# A nanobody against a cyanobacterial DUF4926 protein

The target is a DUF4926 domain-containing protein from Cyanobacteriota, and the sequence used may be just one domain of it. The binder is a 120-residue nanobody (VHH). All structures and changes in binding described here are predictions, and none has been measured.

Target sequence: MTQVSLFQWVELKHDVPNTPVKAGYQGVVLDYLNPTKTQKEPGYILEVFQDGETLDVVSVPISWVKPLSQIWGSTESASKQTA

Starting nanobody: QVQLQESGGGLVQPGGSLRLSCTASESLKRLNPMGWYRQISGKERELVARISLTGRYTDYSDSVKGRFTITRDNTKNTVYLQMNSLKRGDTAVYYCNAQVLRGSEVIDIWGQGTQVTVSS

Modelled complex:
Amino acid sequence: MTQVSLFQWVELKHDVPNTPVKAGYQGVVLDYLNPTKTQKEPGYILEVFQDGETLDVVSVPISWVKPLSQIWGSTESASKQTA
Amino acid sequence: QVQLQESGGGLVQPGGSLRLSCTASESLKRLNPMGWYRQISGKERELVARISLTGRYTDYSDSVKGRFTITRDNTKNTVYLQMNSLKRGDTAVYYCNAQVLRGSEVIDIWGQGTQVTVSS
């Protein structure tokens, strides 16, 4: 299971019940939730996006997300920036 | 192609204040999170502060908590860093950063940097 940091982009592995958020949707981790008596797995608060807008803010178990790949070393438009 | 332009750097005495601005060439809706990093001479670039799309969530390095404040104004495509109680150790090049999601890949976008020098 891959460790995820706050403010990291992630993808959902599962539909989130009672929300419009579905498996495959992507969002940013905003906060970490400690386990509670009724929820033993730690969780994340996620801001999930659709079409560049916030779709929902949800809480999910940490096992329900996977990190997205980062493009290492790319910070500008392609070849024309003398990279 | 997103470009980030920093401004507001300069020379300031210890205890002084500066406000950095970072303006994006297009809408900030795709730029999440955004933040400020700095590079102290001879060291690796380090996080200073970052902010969520709506501005509701922020993250600060311990070295700047209570002195620096990050904000964003999506209507002006601009992110700000208010730096108060500046110390000589804050002397660095400050870089604006944004992330953009393209497909399933996260791309870092960096500004060119603005120098902040804290000296008496």

Residues are numbered sequentially along each chain, not by an antibody numbering scheme.

The starting design lies across target strands that display the aromatic residues F7, W9 and F49. In CDR1, K29 forms a salt bridge with target E53, N32 meets target W9 and F49, and P33 rests against target F7. From CDR2, R50, S52 and D59 also gather around F7, while L53 touches target F49 and Y57 covers target L30 and D31. CDR3 uses L101 and S104 to V106, along with I107, to reach target W9, Q26 and the loop from L68 to I71.

## P33I

With isoleucine replacing proline in CDR1, predicted binding is improved. P33 touches only target F7, whereas I33 also reaches target V28. A branched hydrocarbon side chain probably fills this nonpolar patch better than the compact proline ring.

Next door, binder N32 settles against target W9 and gains a hydrogen bond to the target G52 backbone, although K29 loses its salt bridge. P33I is carried forward into the best design so far.

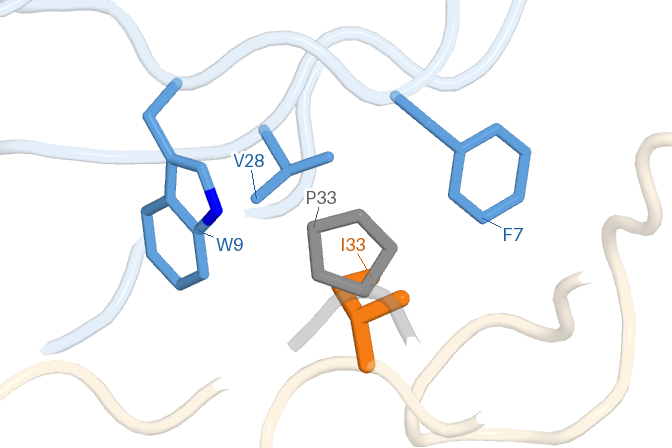
P33I beside target F7, W9 and V28, with the old side chain in gray, the new one in orange and target residues in blue. Here and below, any dashes link polar atoms that lie close in one sampled model; the text follows the consensus of the predictions, so the two can differ.

## R30L/Y57I

This pair, in CDR1 and CDR2, is strongly disfavored by the calculation. Binder R30 only grazes target G52 and E53, while Y57 lies against target L30 and D31. The mutant cannot be placed reliably on the target, so there are no new contacts to read, and this result alone cannot separate the replacements. Neither is kept.

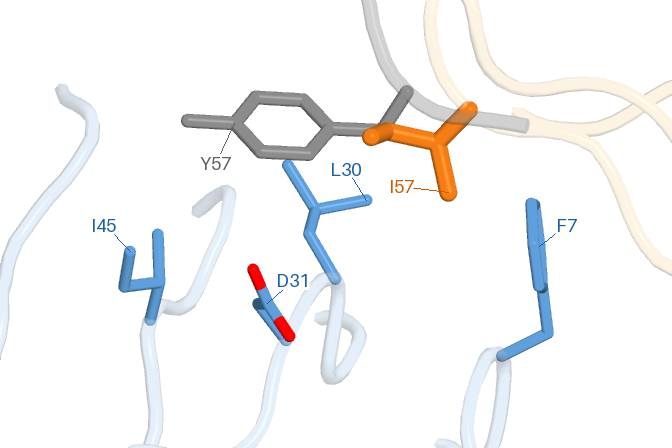
The Y57I replacement, with target F7, L30, D31 and I45.

## Y57I

Made alone, Y57I again gives a design expected to be a much weaker binder, with no dependable pose. It is therefore enough to cause a loss like that of the pair. Tyrosine's broad ring and polar tip plausibly suit the mixed surface of target L30 and D31 better than a shorter, purely nonpolar side chain. Y57 stays.

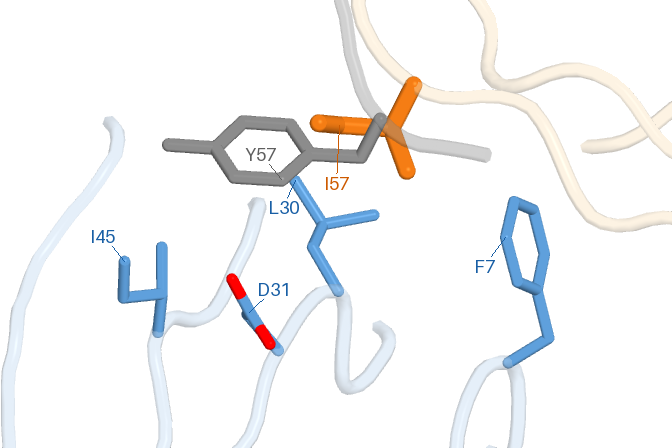
Y57I shown with target F7, L30, D31 and I45.

## N32H/I33P

When these CDR1 neighbors change together, the modelled interface deteriorates. H32 keeps the contacts with target W9 and F49, adds V28 and bonds to W9 through its backbone, but lacks asparagine's hydrogen bond to target G52. P33 withdraws to target F7 alone, and binder Q99 loses a hydrogen bond to W9.

Undoing the earlier isoleucine gain is a likely contributor, though histidine's own effect is unknown. The pair is dropped.

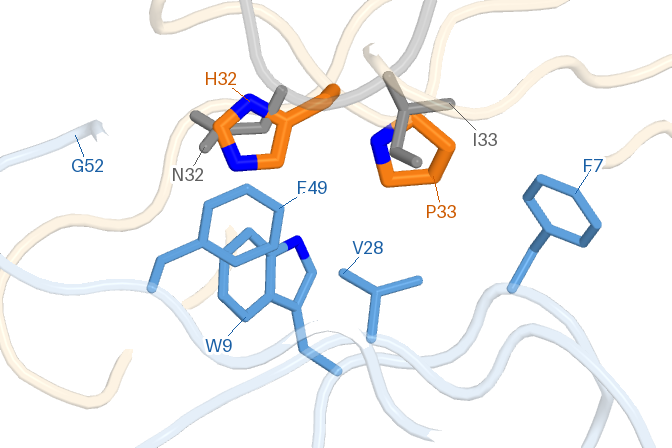
N32H and I33P among target F7, W9, V28, F49 and G52.

## V100R

Arginine at this CDR3 position leaves predicted binding essentially unchanged. Neither side chain makes a lasting contact with the target, so the added charge apparently finds no partner. V100 is retained.

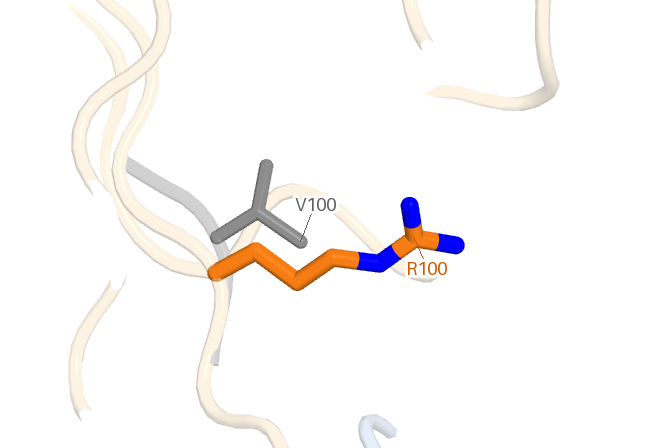
V100R, with no target residue near enough to be drawn.

## R50Y

The calculation disfavors tyrosine at position 50 in CDR2. Both side chains lie against target F7, and elsewhere binder D108 loses its contact with target S74. That loss also accompanies the neutral V100R, so the contacts do not explain the result. Arginine's flexibility or charge may suit the face of F7 better than a second ring does, and R50 remains.

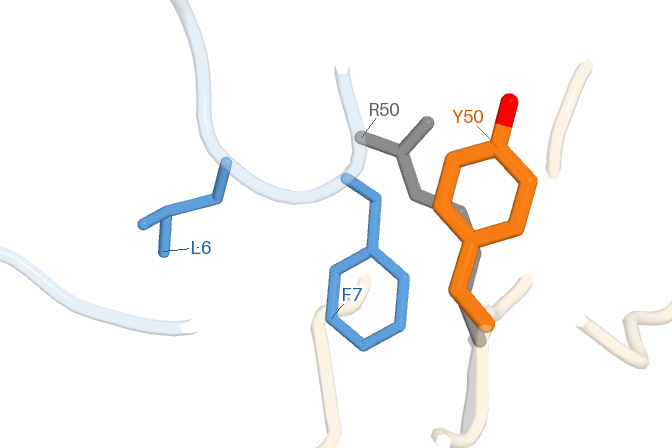
R50Y next to target L6 and F7.

## I107V

Shortening this CDR3 side chain makes no appreciable difference to predicted binding. I107 only skims target S74, and V107 skims W72 and G73 instead. At this loosely engaged edge, one carbon seems to matter little. The replacement is not adopted.

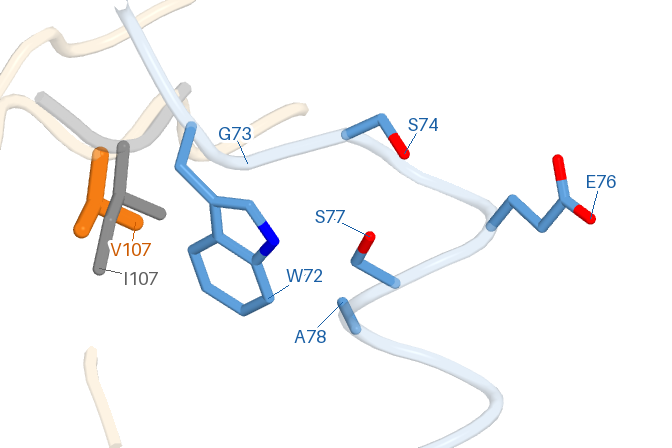
I107V near target W72, G73, S74, E76, S77 and A78.

## N32G/I107Y

This mutant, altered in CDR1 and CDR3, is expected to be a weaker binder. Glycine gives up asparagine's contacts with target W9 and G52 and hardly reaches F49, while Y107 makes only a glancing contact with target I71.

The nanobody shifts, so that its L53 backbone bonds to target E47 and its S52 leaves target F7. The new contacts apparently fail to repay those lost, but neither replacement can be blamed alone. The best design so far still carries only P33I.

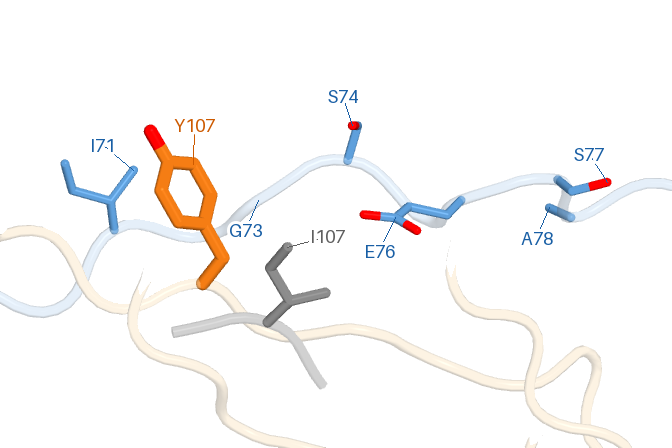
The I107Y replacement, with target I71, G73, S74, E76, S77 and A78.

## R30G/L101Y

Predicted binding is sharply reduced by this combination, and no reliable pose emerges. R30 in CDR1 has only marginal contacts, but L101 in CDR3 nestles among target W9, Q26 and F49. Tyrosine may be too bulky for that space, or glycine may loosen CDR1. Both replacements are discarded.

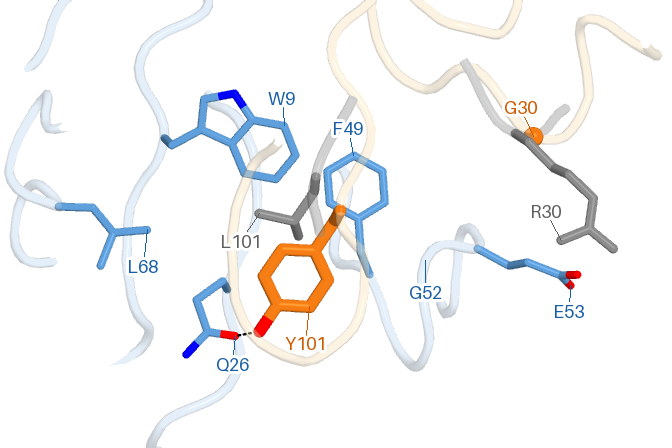
L101Y and R30G, with target W9, Q26, F49, G52, E53 and L68.

## N32G/L53N

With glycine in CDR1 and asparagine in CDR2, the modelled interface improves. G32 again surrenders the N32 contacts, and the pose again shifts. Where L53 only brushes target E47, F49 and T54, N53 sits against F49, hydrogen bonds to target T54 and bonds through its backbone to E47.

The binder's own T54 now also bonds to target E47, through both backbone and side chain, and binder R30 reaches target E53. A likely reading is that glycine permits the shift and asparagine supplies polar groups suited to the new position. Neither is tested alone, so the credit belongs to the pair, which joins P33I in the best design so far.

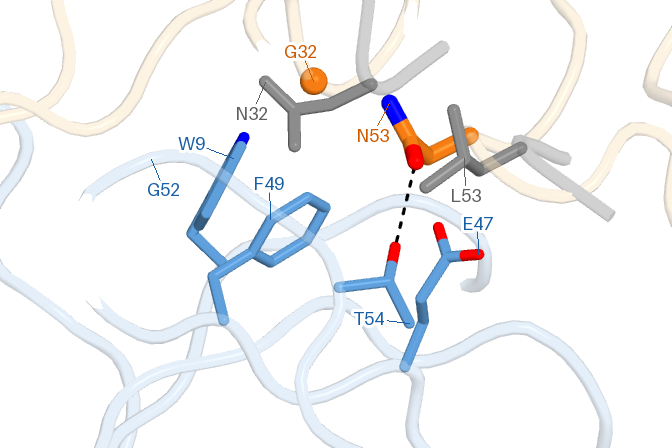
L53N and N32G, with target W9, E47, F49, G52 and T54.

## L101N/I107V

These CDR3 replacements leave predicted binding about where it was. L101 lies against target W9 and Q26. N101 keeps W9, adds F49, hydrogen bonds to Q26 and pairs its backbone with that of target G52. Meanwhile, V107 loses isoleucine's contact with target E76, and binder Y57 trades target I45 for F7. The gains and losses may simply balance, and the pair is not kept.

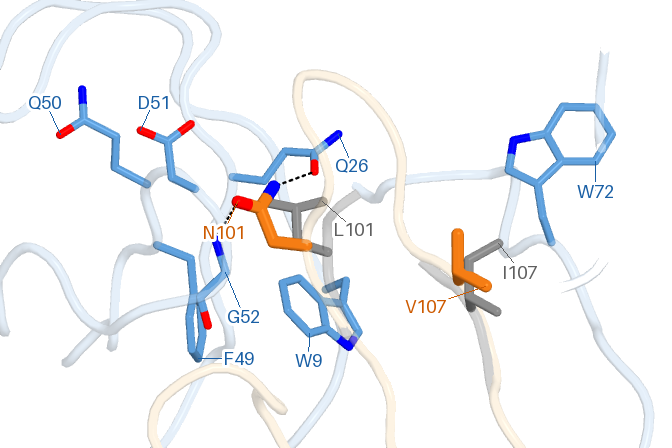
L101N and I107V, with target W9, Q26, F49, Q50, D51, G52 and W72.

## Y57V/R102Y

The calculation disfavors this change to CDR2 and CDR3. Y57 spans target L30, D31 and I45, whereas V57 holds L30 and touches F7 but loses the others. Position 102 makes no persistent contact as either arginine or tyrosine.

Lost coverage at position 57 is the likelier cause, in keeping with Y57I, although valine is not isolated here. Both original residues stay.

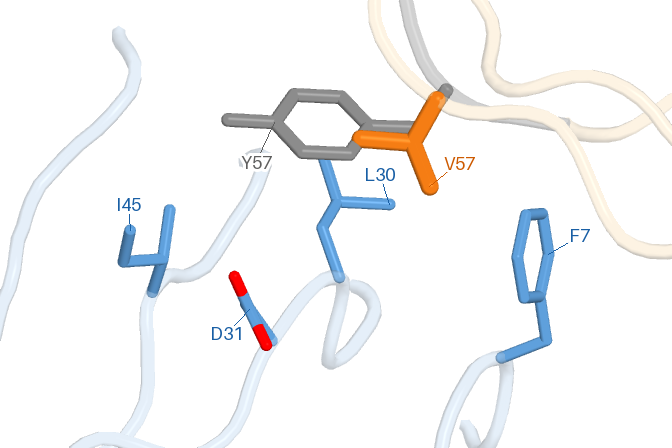
Y57V beside target F7, L30, D31 and I45.

## L101N

On its own, L101N also leaves predicted binding unchanged. Asparagine again contacts target W9 and F49 and bonds to Q26, with further hydrogen bonds to the target backbone at D51 and G52. Polar groups must shed water to make such bonds, which may be why they offer no net advantage over leucine's nonpolar contacts. L101 is retained.

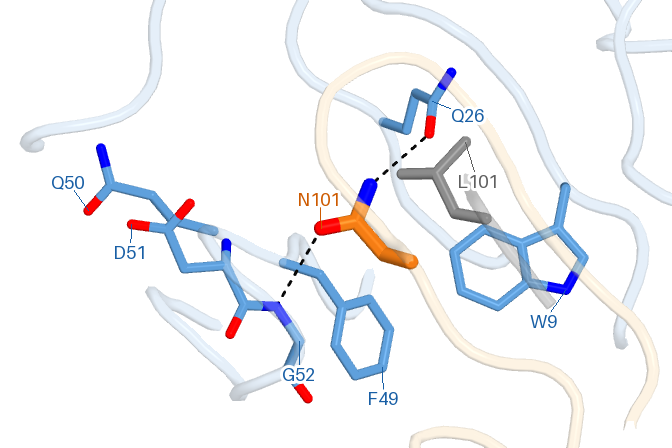
L101N among target W9, Q26, F49, Q50, D51 and G52.

## G32H/I33P

This CDR1 mutant is expected to be a far weaker binder. Unlike glycine, H32 lies against target W9, V28 and F49, and its backbone bonds to W9. P33 touches the same target residues as I33, namely F7, W9 and V28. Elsewhere, binder R30 loses target E53 and Y57 loses target D31.

These contacts do not readily account for so large a drop. Histidine and proline may constrain the loop in a way that suits this pose poorly, and the pair is set aside.

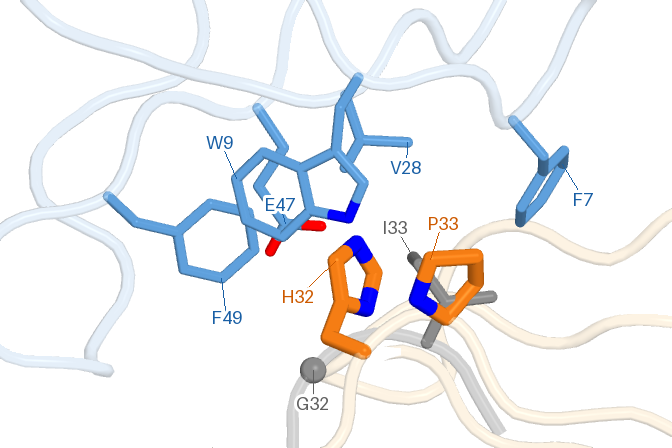
I33P and G32H, with target F7, W9, V28, E47 and F49.

## R30S

Serine at this CDR1 position is neither favored nor disfavored by the calculation. R30 forms a salt bridge with target E53, while S30 scarcely reaches G52 and E53. The bridge seems to be worth little, as is common for charge pairs exposed to water. R30 stays.

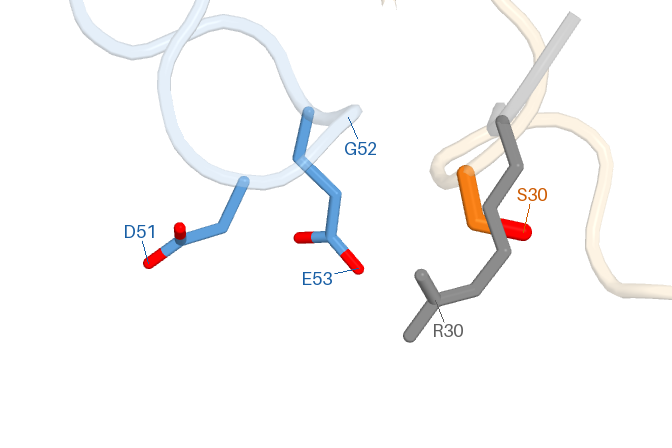
R30S near target D51, G52 and E53.

## G32L/D108G

Changing these CDR1 and CDR3 positions reduces predicted binding. L32 fills the space by target W9, F49, G52 and E53, and the G108 backbone bonds to target S74, where D108 has no stable contact.

However, the pose shifts. Binder N53 leaves target F49, and binder T54 loses its side-chain bond to target E47 and its contact with target T54. Leucine may be pushing CDR2 out of place, though D108G could contribute. Neither is carried forward.

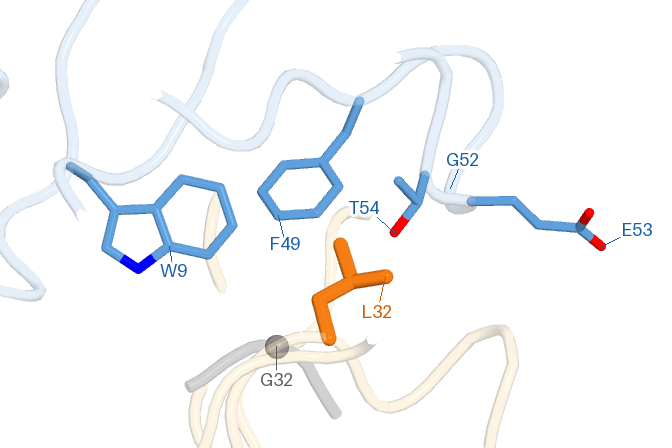
G32L among target W9, F49, G52, E53 and T54.

## I107V

Tried alone in the design that now carries N32G/L53N, valine again leaves predicted binding much the same. I107 touches target E76, and V107 has no consistent partner. A hydrocarbon resting against a charged loop residue probably contributes little. I107 remains.

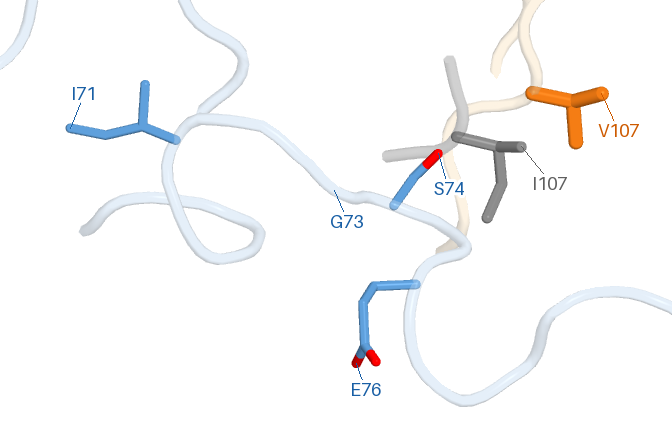
I107V near target I71, G73, S74 and E76.

## K29L

The modelled interface is no better or worse with leucine at this CDR1 position. K29 only fleetingly meets target G52, E53 and T54, and L29 makes no regular contact. Small changes elsewhere may offset one another: binder R50 gains a bond to the target L6 backbone, for example, while Y57 loses target D31 and I45. K29 is kept.

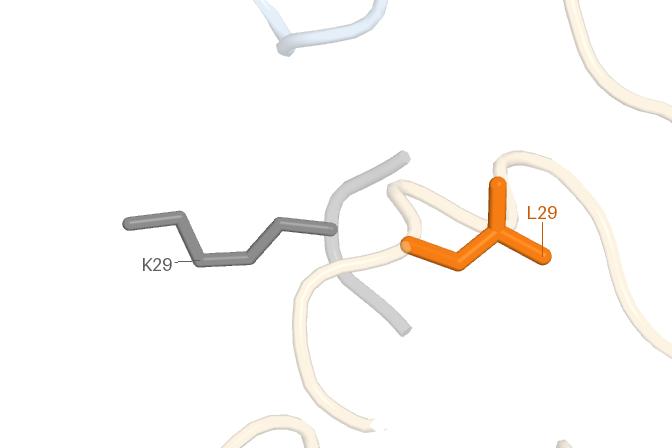
K29L, with the old binder laid onto the new pose and no target residue close enough to be drawn.

## S52Y/I107N

This pair, in CDR2 and CDR3, greatly reduces predicted binding and leaves no trustworthy pose. S52 sits against target L30, right beside the hydrogen-bonding residues N53 and T54 of the binder, where a tyrosine may not fit. I107 touches only target E76 and tolerates valine, so crowding at position 52 is the more plausible cause, though I107N cannot be excluded. Both are rejected.

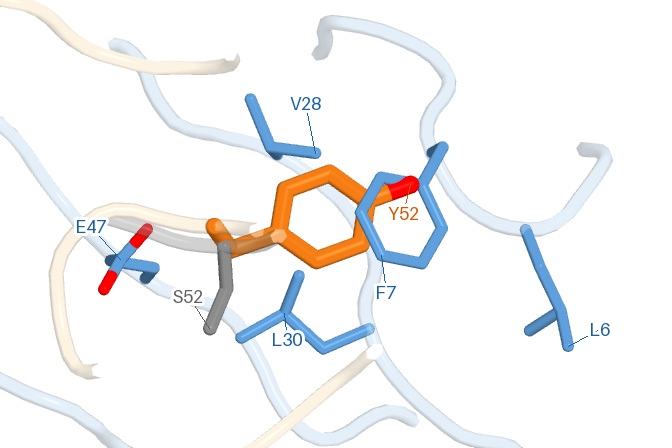
S52Y, with the variant laid onto the earlier design's pose, beside target L6, F7, V28, L30 and E47.

## The final design

The best design overall is N32G/P33I/L53N. It is expected to be a much stronger binder than the starting nanobody, although its modelled interface is only moderately certain.

Final nanobody: QVQLQESGGGLVQPGGSLRLSCTASESLKRLGIMGWYRQISGKERELVARISNTGRYTDYSDSVKGRFTITRDNTKNTVYLQMNSLKRGDTAVYYCNAQVLRGSEVIDIWGQGTQVTVSS

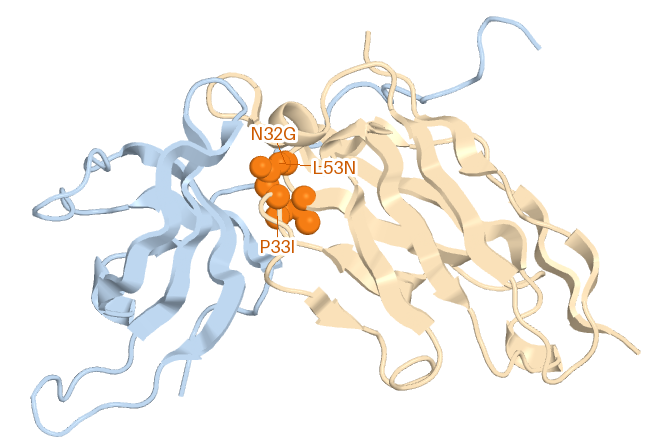
The final complex, with the target in pale blue, the binder in pale orange and the side chains that differ from the start as orange spheres.

## What this target wants from a binder

The predictions favor nonpolar coverage of target F7, W9 and V28, with hydrogen bonds alongside at target E47 and T54. On the binder, that means isoleucine rather than proline at 33, and glycine at 32 paired with asparagine at 53, which brings CDR2 into bonding range.

They also favor keeping the large tyrosine at 57 over target L30, D31 and I45, and arginine at 50 against target F7. Position 101, beside target W9 and Q26, accepts a medium-sized side chain, either leucine or asparagine. The replacements tried singly at 29, 30, 100 and 107 make little difference.

The calculations argue against short aliphatic residues at 57 and tyrosine at 50. Bulkier residues at 32, 52 and 101 also deserve caution, though that evidence comes only from paired replacements. Extra contacts alone are a poor guide, since several mutants gain them with no improvement in predicted binding.